Engineer: The target is a metal dependent phosphohydrolase from Prevotella: MINLNELREKATQIAIKVHKGQVDKGGHDYIYHPLRVEAKSNSFEEKIVALLHDTVEDGGIAAEYLLMLGFPQNIVNTVLAVSRREEEDYFDFIQRCKENPIGRVVKICDLEDNMDITRLNELTEKDIN

The starting nanobody, numbered sequentially along its chain, is: QVQLVESGGGLVQPGGSLRLSCAASGFTLEDSYMTWVRQAPGKGPEWIADILLIVPVYRDDSTKGRFTISRDNAKNTLYLQMTSLKPEDTALYYCTARTGIFNPEEELRKYRGPGTQVTVSS

Predicted structure:
Amino acid sequence: MINLNELREKATQIAIKVHKGQVDKGGHDYIYHPLRVEAKSNSFEEKIVALLHDTVEDGGIAAEYLLMLGFPQNIVNTVLAVSRREEEDYFDFIQRCKENPIGRVVKICDLEDNMDITRLNELTEKDIN
Amino acid sequence: QVQLVESGGGLVQPGGSLRLSCAASGFTLEDSYMTWVRQAPGKGPEWIADILLIVPVYRDDSTKGRFTISRDNAKNTLYLQMTSLKPEDTALYYCTARTGIFNPEEELRKYRGPGTQVTVSS
Repeated sequence: MINLNELREKATQIAIKVHKGQVDKGGHDYIYHPLRVEAKSNSFEEKIVALLHDTVEDGGIAAEYLLMLGFPQNIVNTVLAVSRREEEDYFDFIQRCKENPIGRVVKICDLEDNMDITRLNELTEKDIN
Repeated sequence: QVQLVESGGGLVQPGGSLRLSCAASGFTLEDSYMTWVRQAPGKGPEWIADILLIVPVYRDDSTKGRFTISRDNAKNTLYLQMTSLKPEDTALYYCTARTGIFNPEEELRKYRGPGTQVTVSS
């Protein structure tokens, strides 16, 4: 039986590889976003999806390769569910995330991290004083 | 030209140890999804373990804790360290590689070595 923590470690290294050289809006390495999202989540399945949630959308790895690399179907389905499709209405995308129990948690954590980055930038400006 | 060549098999007594090697040429093992698989006569293939980047994943409960997958990127070689060998471990052992995973311009390809026989006497 596959150990989910071993898969989480594999997902971490995939995310590091895929996001190498990418930066966030604040100019920091993008990899820290999925790492922070993963830290906000609880189950190993949620953590794996959190680590991988931007890898398919950003075109770094094809979703079907995740099955070949040994990730369970439910995890692959969830990564697909939380990956926004071309020309997809944003509210339809959010509804799809809500309907997936694992994807719902990951998307909430994702939104919280995006809000934290915005507040952190604002606090940095205030802290200059 | 891609090639996988296994070595290190042979006859060993129960309780013994062996280290299998899978030498890769024609591609970089570091960015490849590598597996060890075994197949005994009259049985289907059994996936023992895989490794991607630096992370091993063990797939077979009967060998977990006794078999360790590893690699040496400088030698472009995959290893399977086997300990506490049992007669039921007798099989043809082979490695596989999937390449092109992280390069969208490269076609995904699968390779398999001819295997090395491990026989544990009973």

All structures and outcomes here are computed predictions, not measurements.

What does Val57Thr/Ile101Arg do to the nanobody?

Analyst: It is predicted to bind far worse, with no reliable pose. In the starting design, CDR2's Val57 rests against target Ile2, Glu6 and Lys10, and CDR3's Ile101 against target Ile61 and Leu69. Both mutations add polarity where nonpolar packing probably matters, and either could be responsible.

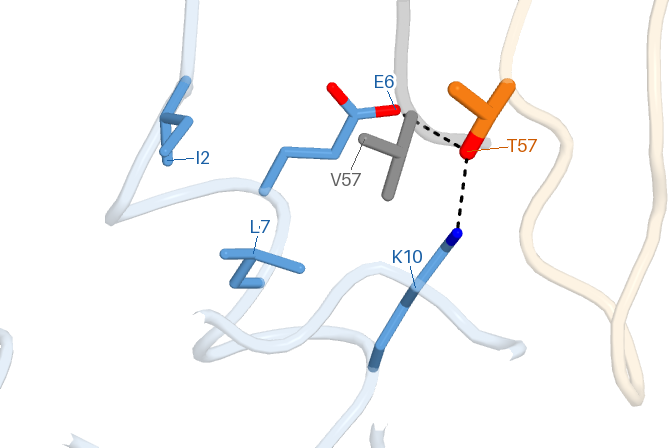
Val57Thr near target Ile2, Glu6, Leu7 and Lys10, with the old side chain gray, the new one orange and target residues blue. Dashes in these pictures mark polar contacts in a single prediction; the text goes by what most predictions agree on, which may be fewer bonds.

Engineer: What about Leu52Met, in CDR2?

Analyst: Predicted affinity is far lower. Leu52 nestles among target Lys10, Ile14 and Leu69, whereas the variant cannot be placed with confidence. Methionine is also hydrophobic, so leucine's branched shape seems to matter.

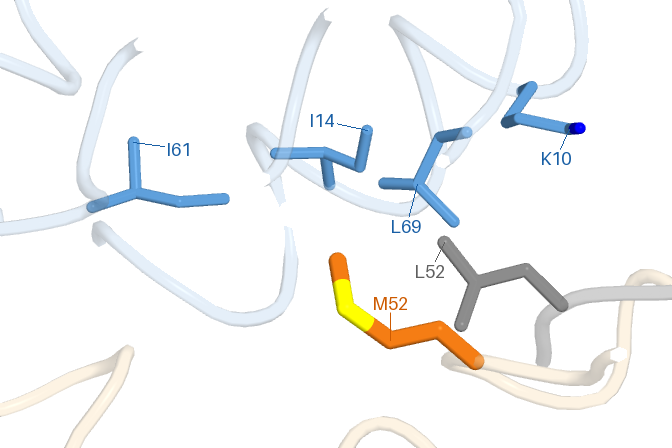
Leu52Met beside target Lys10, Ile14, Ile61 and Leu69.

Engineer: How does Val57Trp/Phe102Met fare?

Analyst: It is a much poorer predicted binder, and its pose is uncertain. Tryptophan may overfill valine's space, while methionine removes the CDR3 ring that lies against target Ile14, Lys17 and Val18. This step cannot separate the two effects.

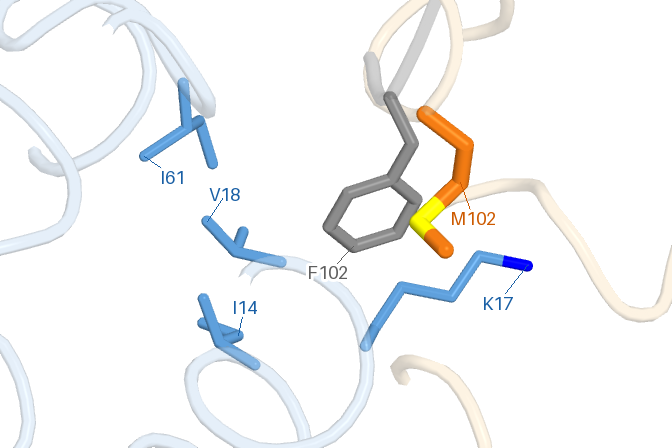
Phe102Met laid onto the earlier pose, with target Ile14, Lys17, Val18 and Ile61.

Engineer: And Leu52Val/Arg98Leu?

Analyst: The pair is predicted to bind worse. Valine may be too short to reach target Lys10, Ile14 and Leu69 as leucine does. CDR3's Arg98 lies against target Met68, but without a dependable pose, its replacement's contacts are unknown.

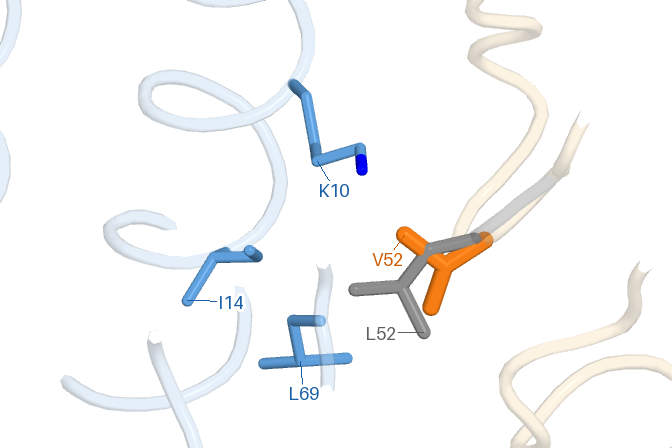
Leu52Val with target Lys10, Ile14 and Leu69.

Engineer: What happens with Arg59Met, in CDR2?

Analyst: It is predicted to be neutral, so the starting design remains the running best. Arginine only grazes target Ile2, Leu69 and Gly70, and methionine keeps no consistent contact, so there is probably little to lose. Binder Lys64 gains a hydrogen bond to the backbone of target Met1, without evident benefit.

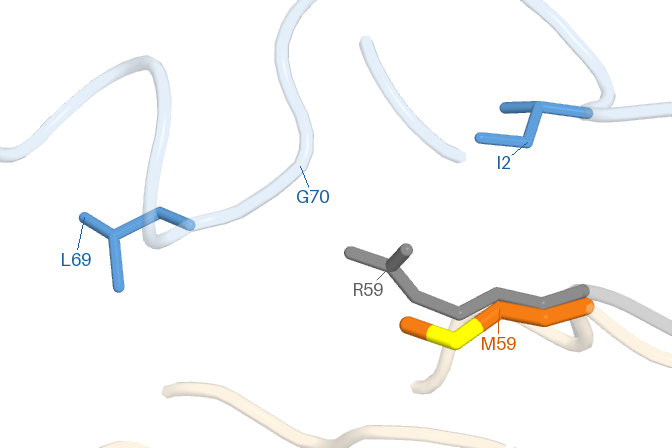
Arg59Met near target Ile2, Leu69 and Gly70.

Engineer: How about Arg59His/Arg98Leu?

Analyst: This variant is predicted to bind better and becomes the running best. His59 merely brushes target Ile2, Leu98 keeps the contact with target Met68, and binder Tyr33 gains a hydrogen bond to the backbone of target Leu69. Leucine may suit a nonpolar methionine better than charged arginine does, though neither mutation is isolated.

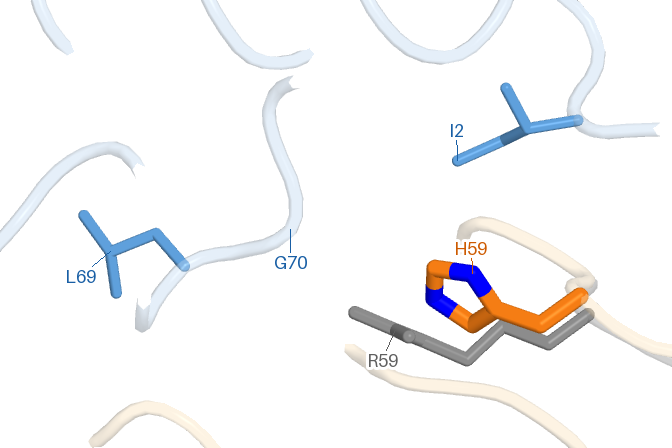
Arg59His near target Ile2, Leu69 and Gly70.

Engineer: What does Ile54Lys/Leu108Ser do on that background?

Analyst: Predicted affinity is about the same, and the pair is not kept. In CDR2, Lys54 loses isoleucine's contact with target Gln13. In CDR3, Leu108 leans on target Tyr65 and Met68; serine gives up Met68 but stays against Tyr65 and hydrogen-bonds to it, which may offset the lost packing.

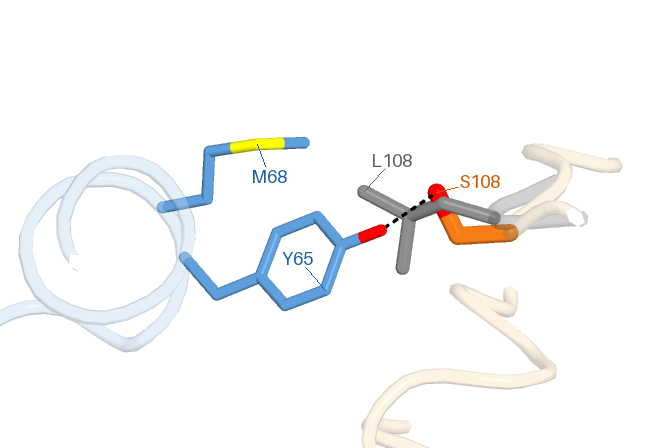
Leu108Ser beside target Tyr65 and Met68.

Engineer: And Leu53Ser/Pro56Tyr, both in CDR2?

Analyst: Together they are predicted to be strongly deleterious, leaving no trustworthy pose. Leu53 covers target Gln13 and Lys17, probably using their hydrocarbon stretches, which little serine would struggle to reach. Pro56 only skims target Glu6, but a bulky tyrosine could also disturb the loop.

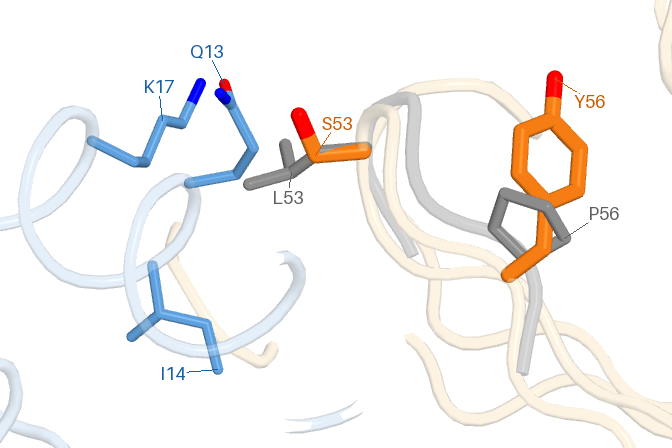
Leu53Ser/Pro56Tyr laid onto the earlier pose, with target Gln13, Ile14 and Lys17.

Engineer: What comes of Tyr58Asn/Phe102Trp?

Analyst: Predicted affinity is much lower, and the placement is unresolved. Phe102 now sits against target Lys17, Val18 and Ile61, where tryptophan may be too large. CDR2's Tyr58 hydrogen-bonds to target Glu6 through its backbone, which asparagine also has, so any harm there would probably be indirect.

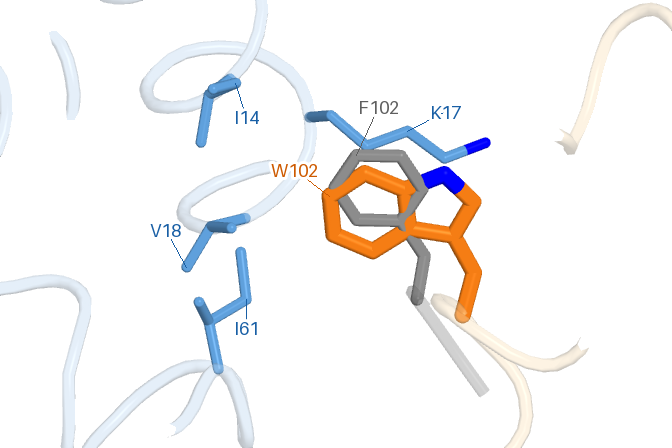
Phe102Trp laid onto the earlier pose, with target Ile14, Lys17, Val18 and Ile61.

Engineer: How does Leu52Lys/Tyr58Phe compare?

Analyst: It is predicted to bind far worse, with no convincing pose. Lysine would bring a positive charge beside target Lys10 and the nonpolar Ile14 and Leu69. That fits the other losses involving Leu52, although removing the hydroxyl of binder Tyr58 may contribute.

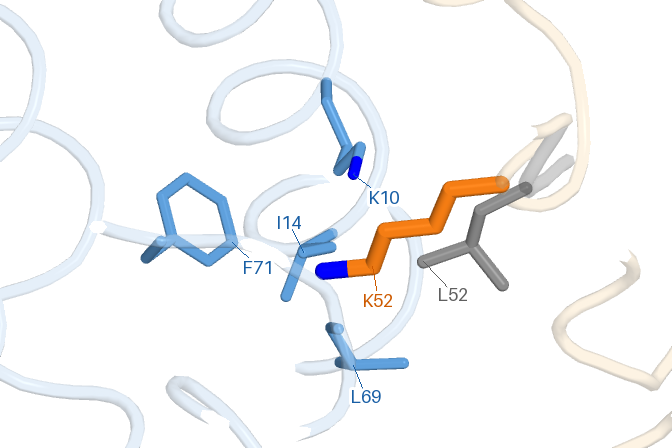
Leu52Lys laid onto the earlier pose, with target Lys10, Ile14, Leu69 and Phe71.

Engineer: What about Pro56Ser?

Analyst: It is predicted to be beneficial and joins the running best. Serine, like proline, only grazes target Glu6, so the contacts do not explain the gain. Releasing proline's backbone constraint may help CDR2 settle.

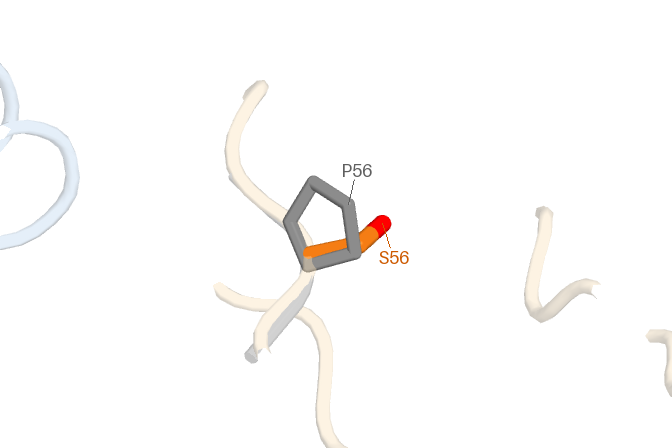
Pro56Ser, with no target residue close enough to be drawn.

Engineer: From there, what does Ser56Asp/Val57Leu do?

Analyst: It gives a far poorer predicted binder that cannot be reliably positioned. Aspartate could be repelled by target Glu6. Val57 now fits against target Glu6, Leu7 and Lys10, where even leucine's extra carbon might crowd the helix.

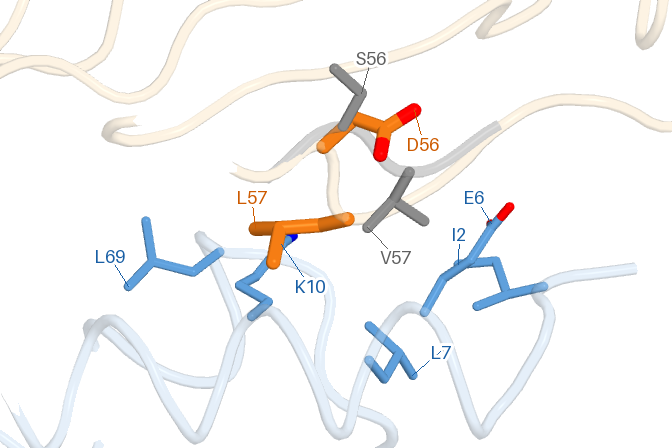
Ser56Asp/Val57Leu laid onto the earlier pose, with target Ile2, Glu6, Leu7, Lys10 and Leu69.

Engineer: And Val57Tyr?

Analyst: Predicted affinity is far lower. Valine's fit against target Glu6, Leu7 and Lys10 gives way to an uncertain pose. This step isolates position 57 and suggests that it lacks room for an aromatic ring.

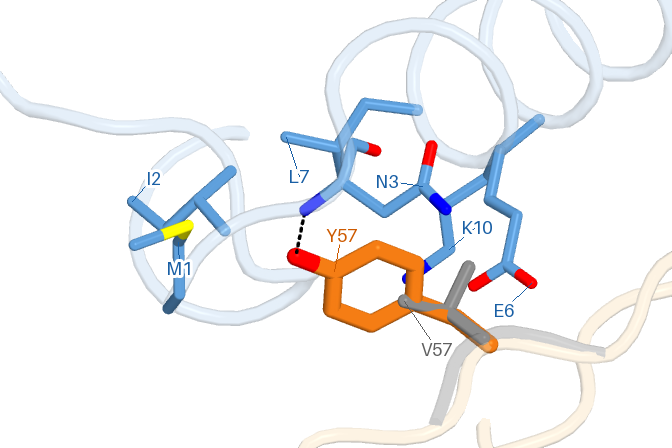
Val57Tyr among target Met1, Ile2, Asn3, Glu6, Leu7 and Lys10.

Engineer: How does Ser56Glu fare?

Analyst: It is predicted to bind much worse. Both side chains scarcely reach target Glu6, so lost packing is no explanation. Like charges repel without touching, which could account for both this result and the loss with the aspartate variant.

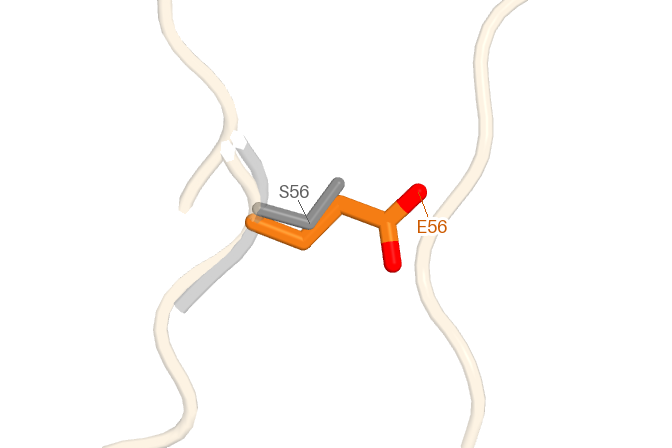
Ser56Glu, with no target residue near enough to be shown.

Engineer: What happens with Leu53His/Gly100Tyr?

Analyst: The pair is predicted to be deleterious, and the nanobody adopts a different pose. Previously, Leu53 lies on target Gln13 and Lys17, and CDR3's Gly100 brushes target Tyr65. Now His53 rests against and hydrogen-bonds to target Tyr32, while Tyr100's backbone bonds to target Lys20. These contacts apparently do not make up for the original arrangement.

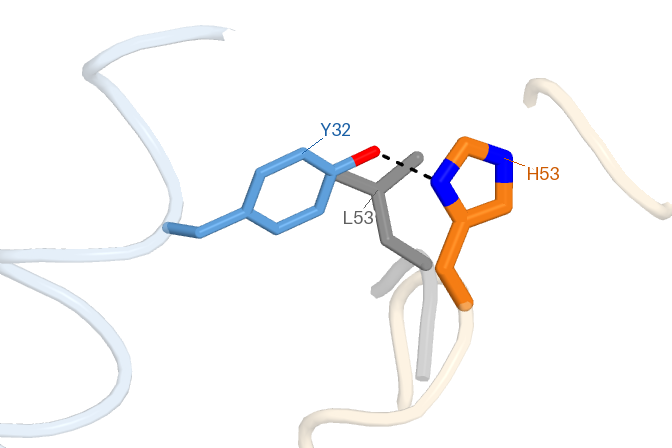
Leu53His beside target Tyr32, with the old binder laid onto the new pose.

Engineer: And Ile54Gly/His59Ser?

Analyst: Predicted affinity is higher, making this the running best. Gly54 gives up the contact with target Gln13. Where His59 had come to rest against target Ile2, Ser59 makes a backbone-to-backbone hydrogen bond with it. Binder Trp47 also gains contact with target Ile2, and binder Leu53 with target Ile14. Smaller side chains may let the loop sit closer, but neither mutation can be credited alone.

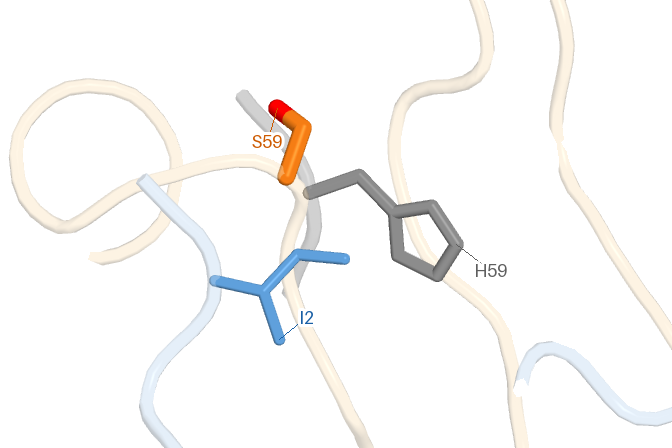
His59Ser beside target Ile2.

Engineer: What does Val57Thr/Leu98Arg do?

Analyst: It makes a poorer predicted binder. Thr57 keeps target Glu6 but loses valine's contacts with Leu7 and Lys10, while Arg98 still meets target Met68. Swapping a methyl for a hydroxyl plausibly weakens the packing at 57, though restoring arginine may also cost something.

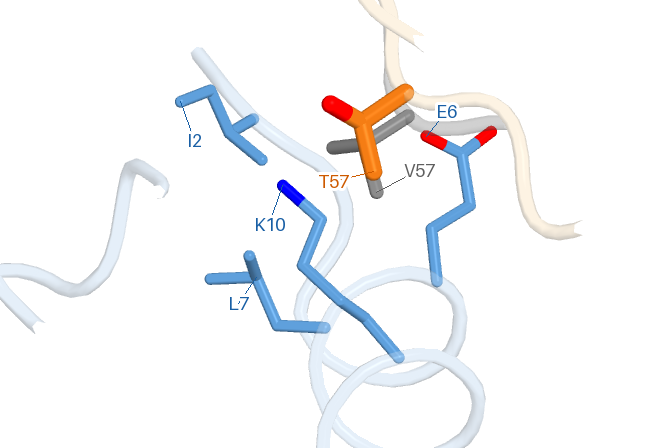
Val57Thr with target Ile2, Glu6, Leu7 and Lys10.

Engineer: How about Leu53His by itself?

Analyst: It is predicted to bind far worse, with no dependable pose. Leu53 now spans target Gln13, Ile14 and Lys17, a patch that a polar, flat ring probably fits poorly. This agrees with the losses in both paired steps that replace Leu53.

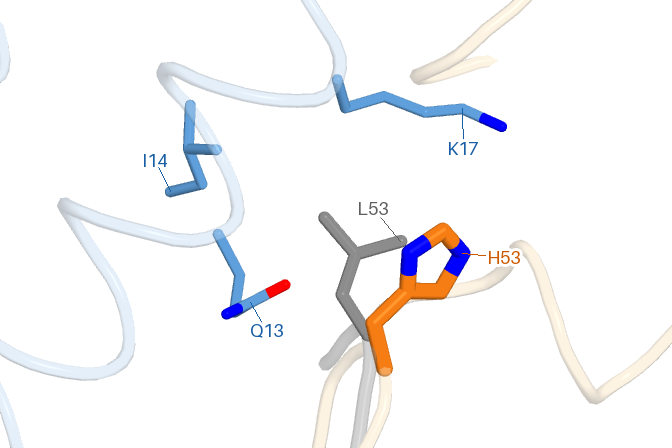
Leu53His laid onto the earlier pose, with target Gln13, Ile14 and Lys17.

Engineer: Which design ranks highest overall?

Analyst: The one carrying Ile54Gly/Pro56Ser/Arg59Ser/Arg98Leu, which is predicted to bind far better than the start and has a confidently modelled interface: QVQLVESGGGLVQPGGSLRLSCAASGFTLEDSYMTWVRQAPGKGPEWIADILLGVSVYSDDSTKGRFTISRDNAKNTLYLQMTSLKPEDTALYYCTALTGIFNPEEELRKYRGPGTQVTVSS

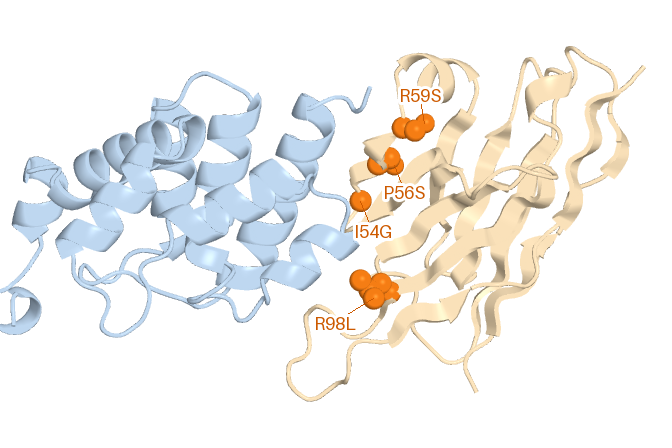
The whole final complex, target pale blue and binder pale orange, with side chains that differ from the start as orange spheres.

Engineer: What does this target want from a binder?

Analyst: The predictions favor closely fitted aliphatic side chains in CDR2 along the target helix running through Glu6 to Lys17. That means leucine at binder positions 52 and 53 and valine at 57, each supported by a single mutation. In CDR3 they favor Leu98 on target Met68, Ile101 on target Leu69, and Phe102 on target Lys17, Val18 and Ile61, though that evidence comes only from pairs.

The final model also has salt bridges from binder Asp31, Asp50 and Lys64 to target Lys17, Lys10 and Glu6, respectively, plus packing by binder Tyr33, Trp47 and Val55, but no step tests these positions. Backbone hydrogen bonds tie binder Tyr58 and Ser59 to target Glu6 and Ile2.

Around this core, the predictions favor serine at binder position 56 and small residues at 54 and 59 together, while 108 appears to tolerate serine. They disfavor negative charge at 56, extra bulk or polarity at 57, polar residues at 53, and even conservative changes at 52 and, less certainly, 102.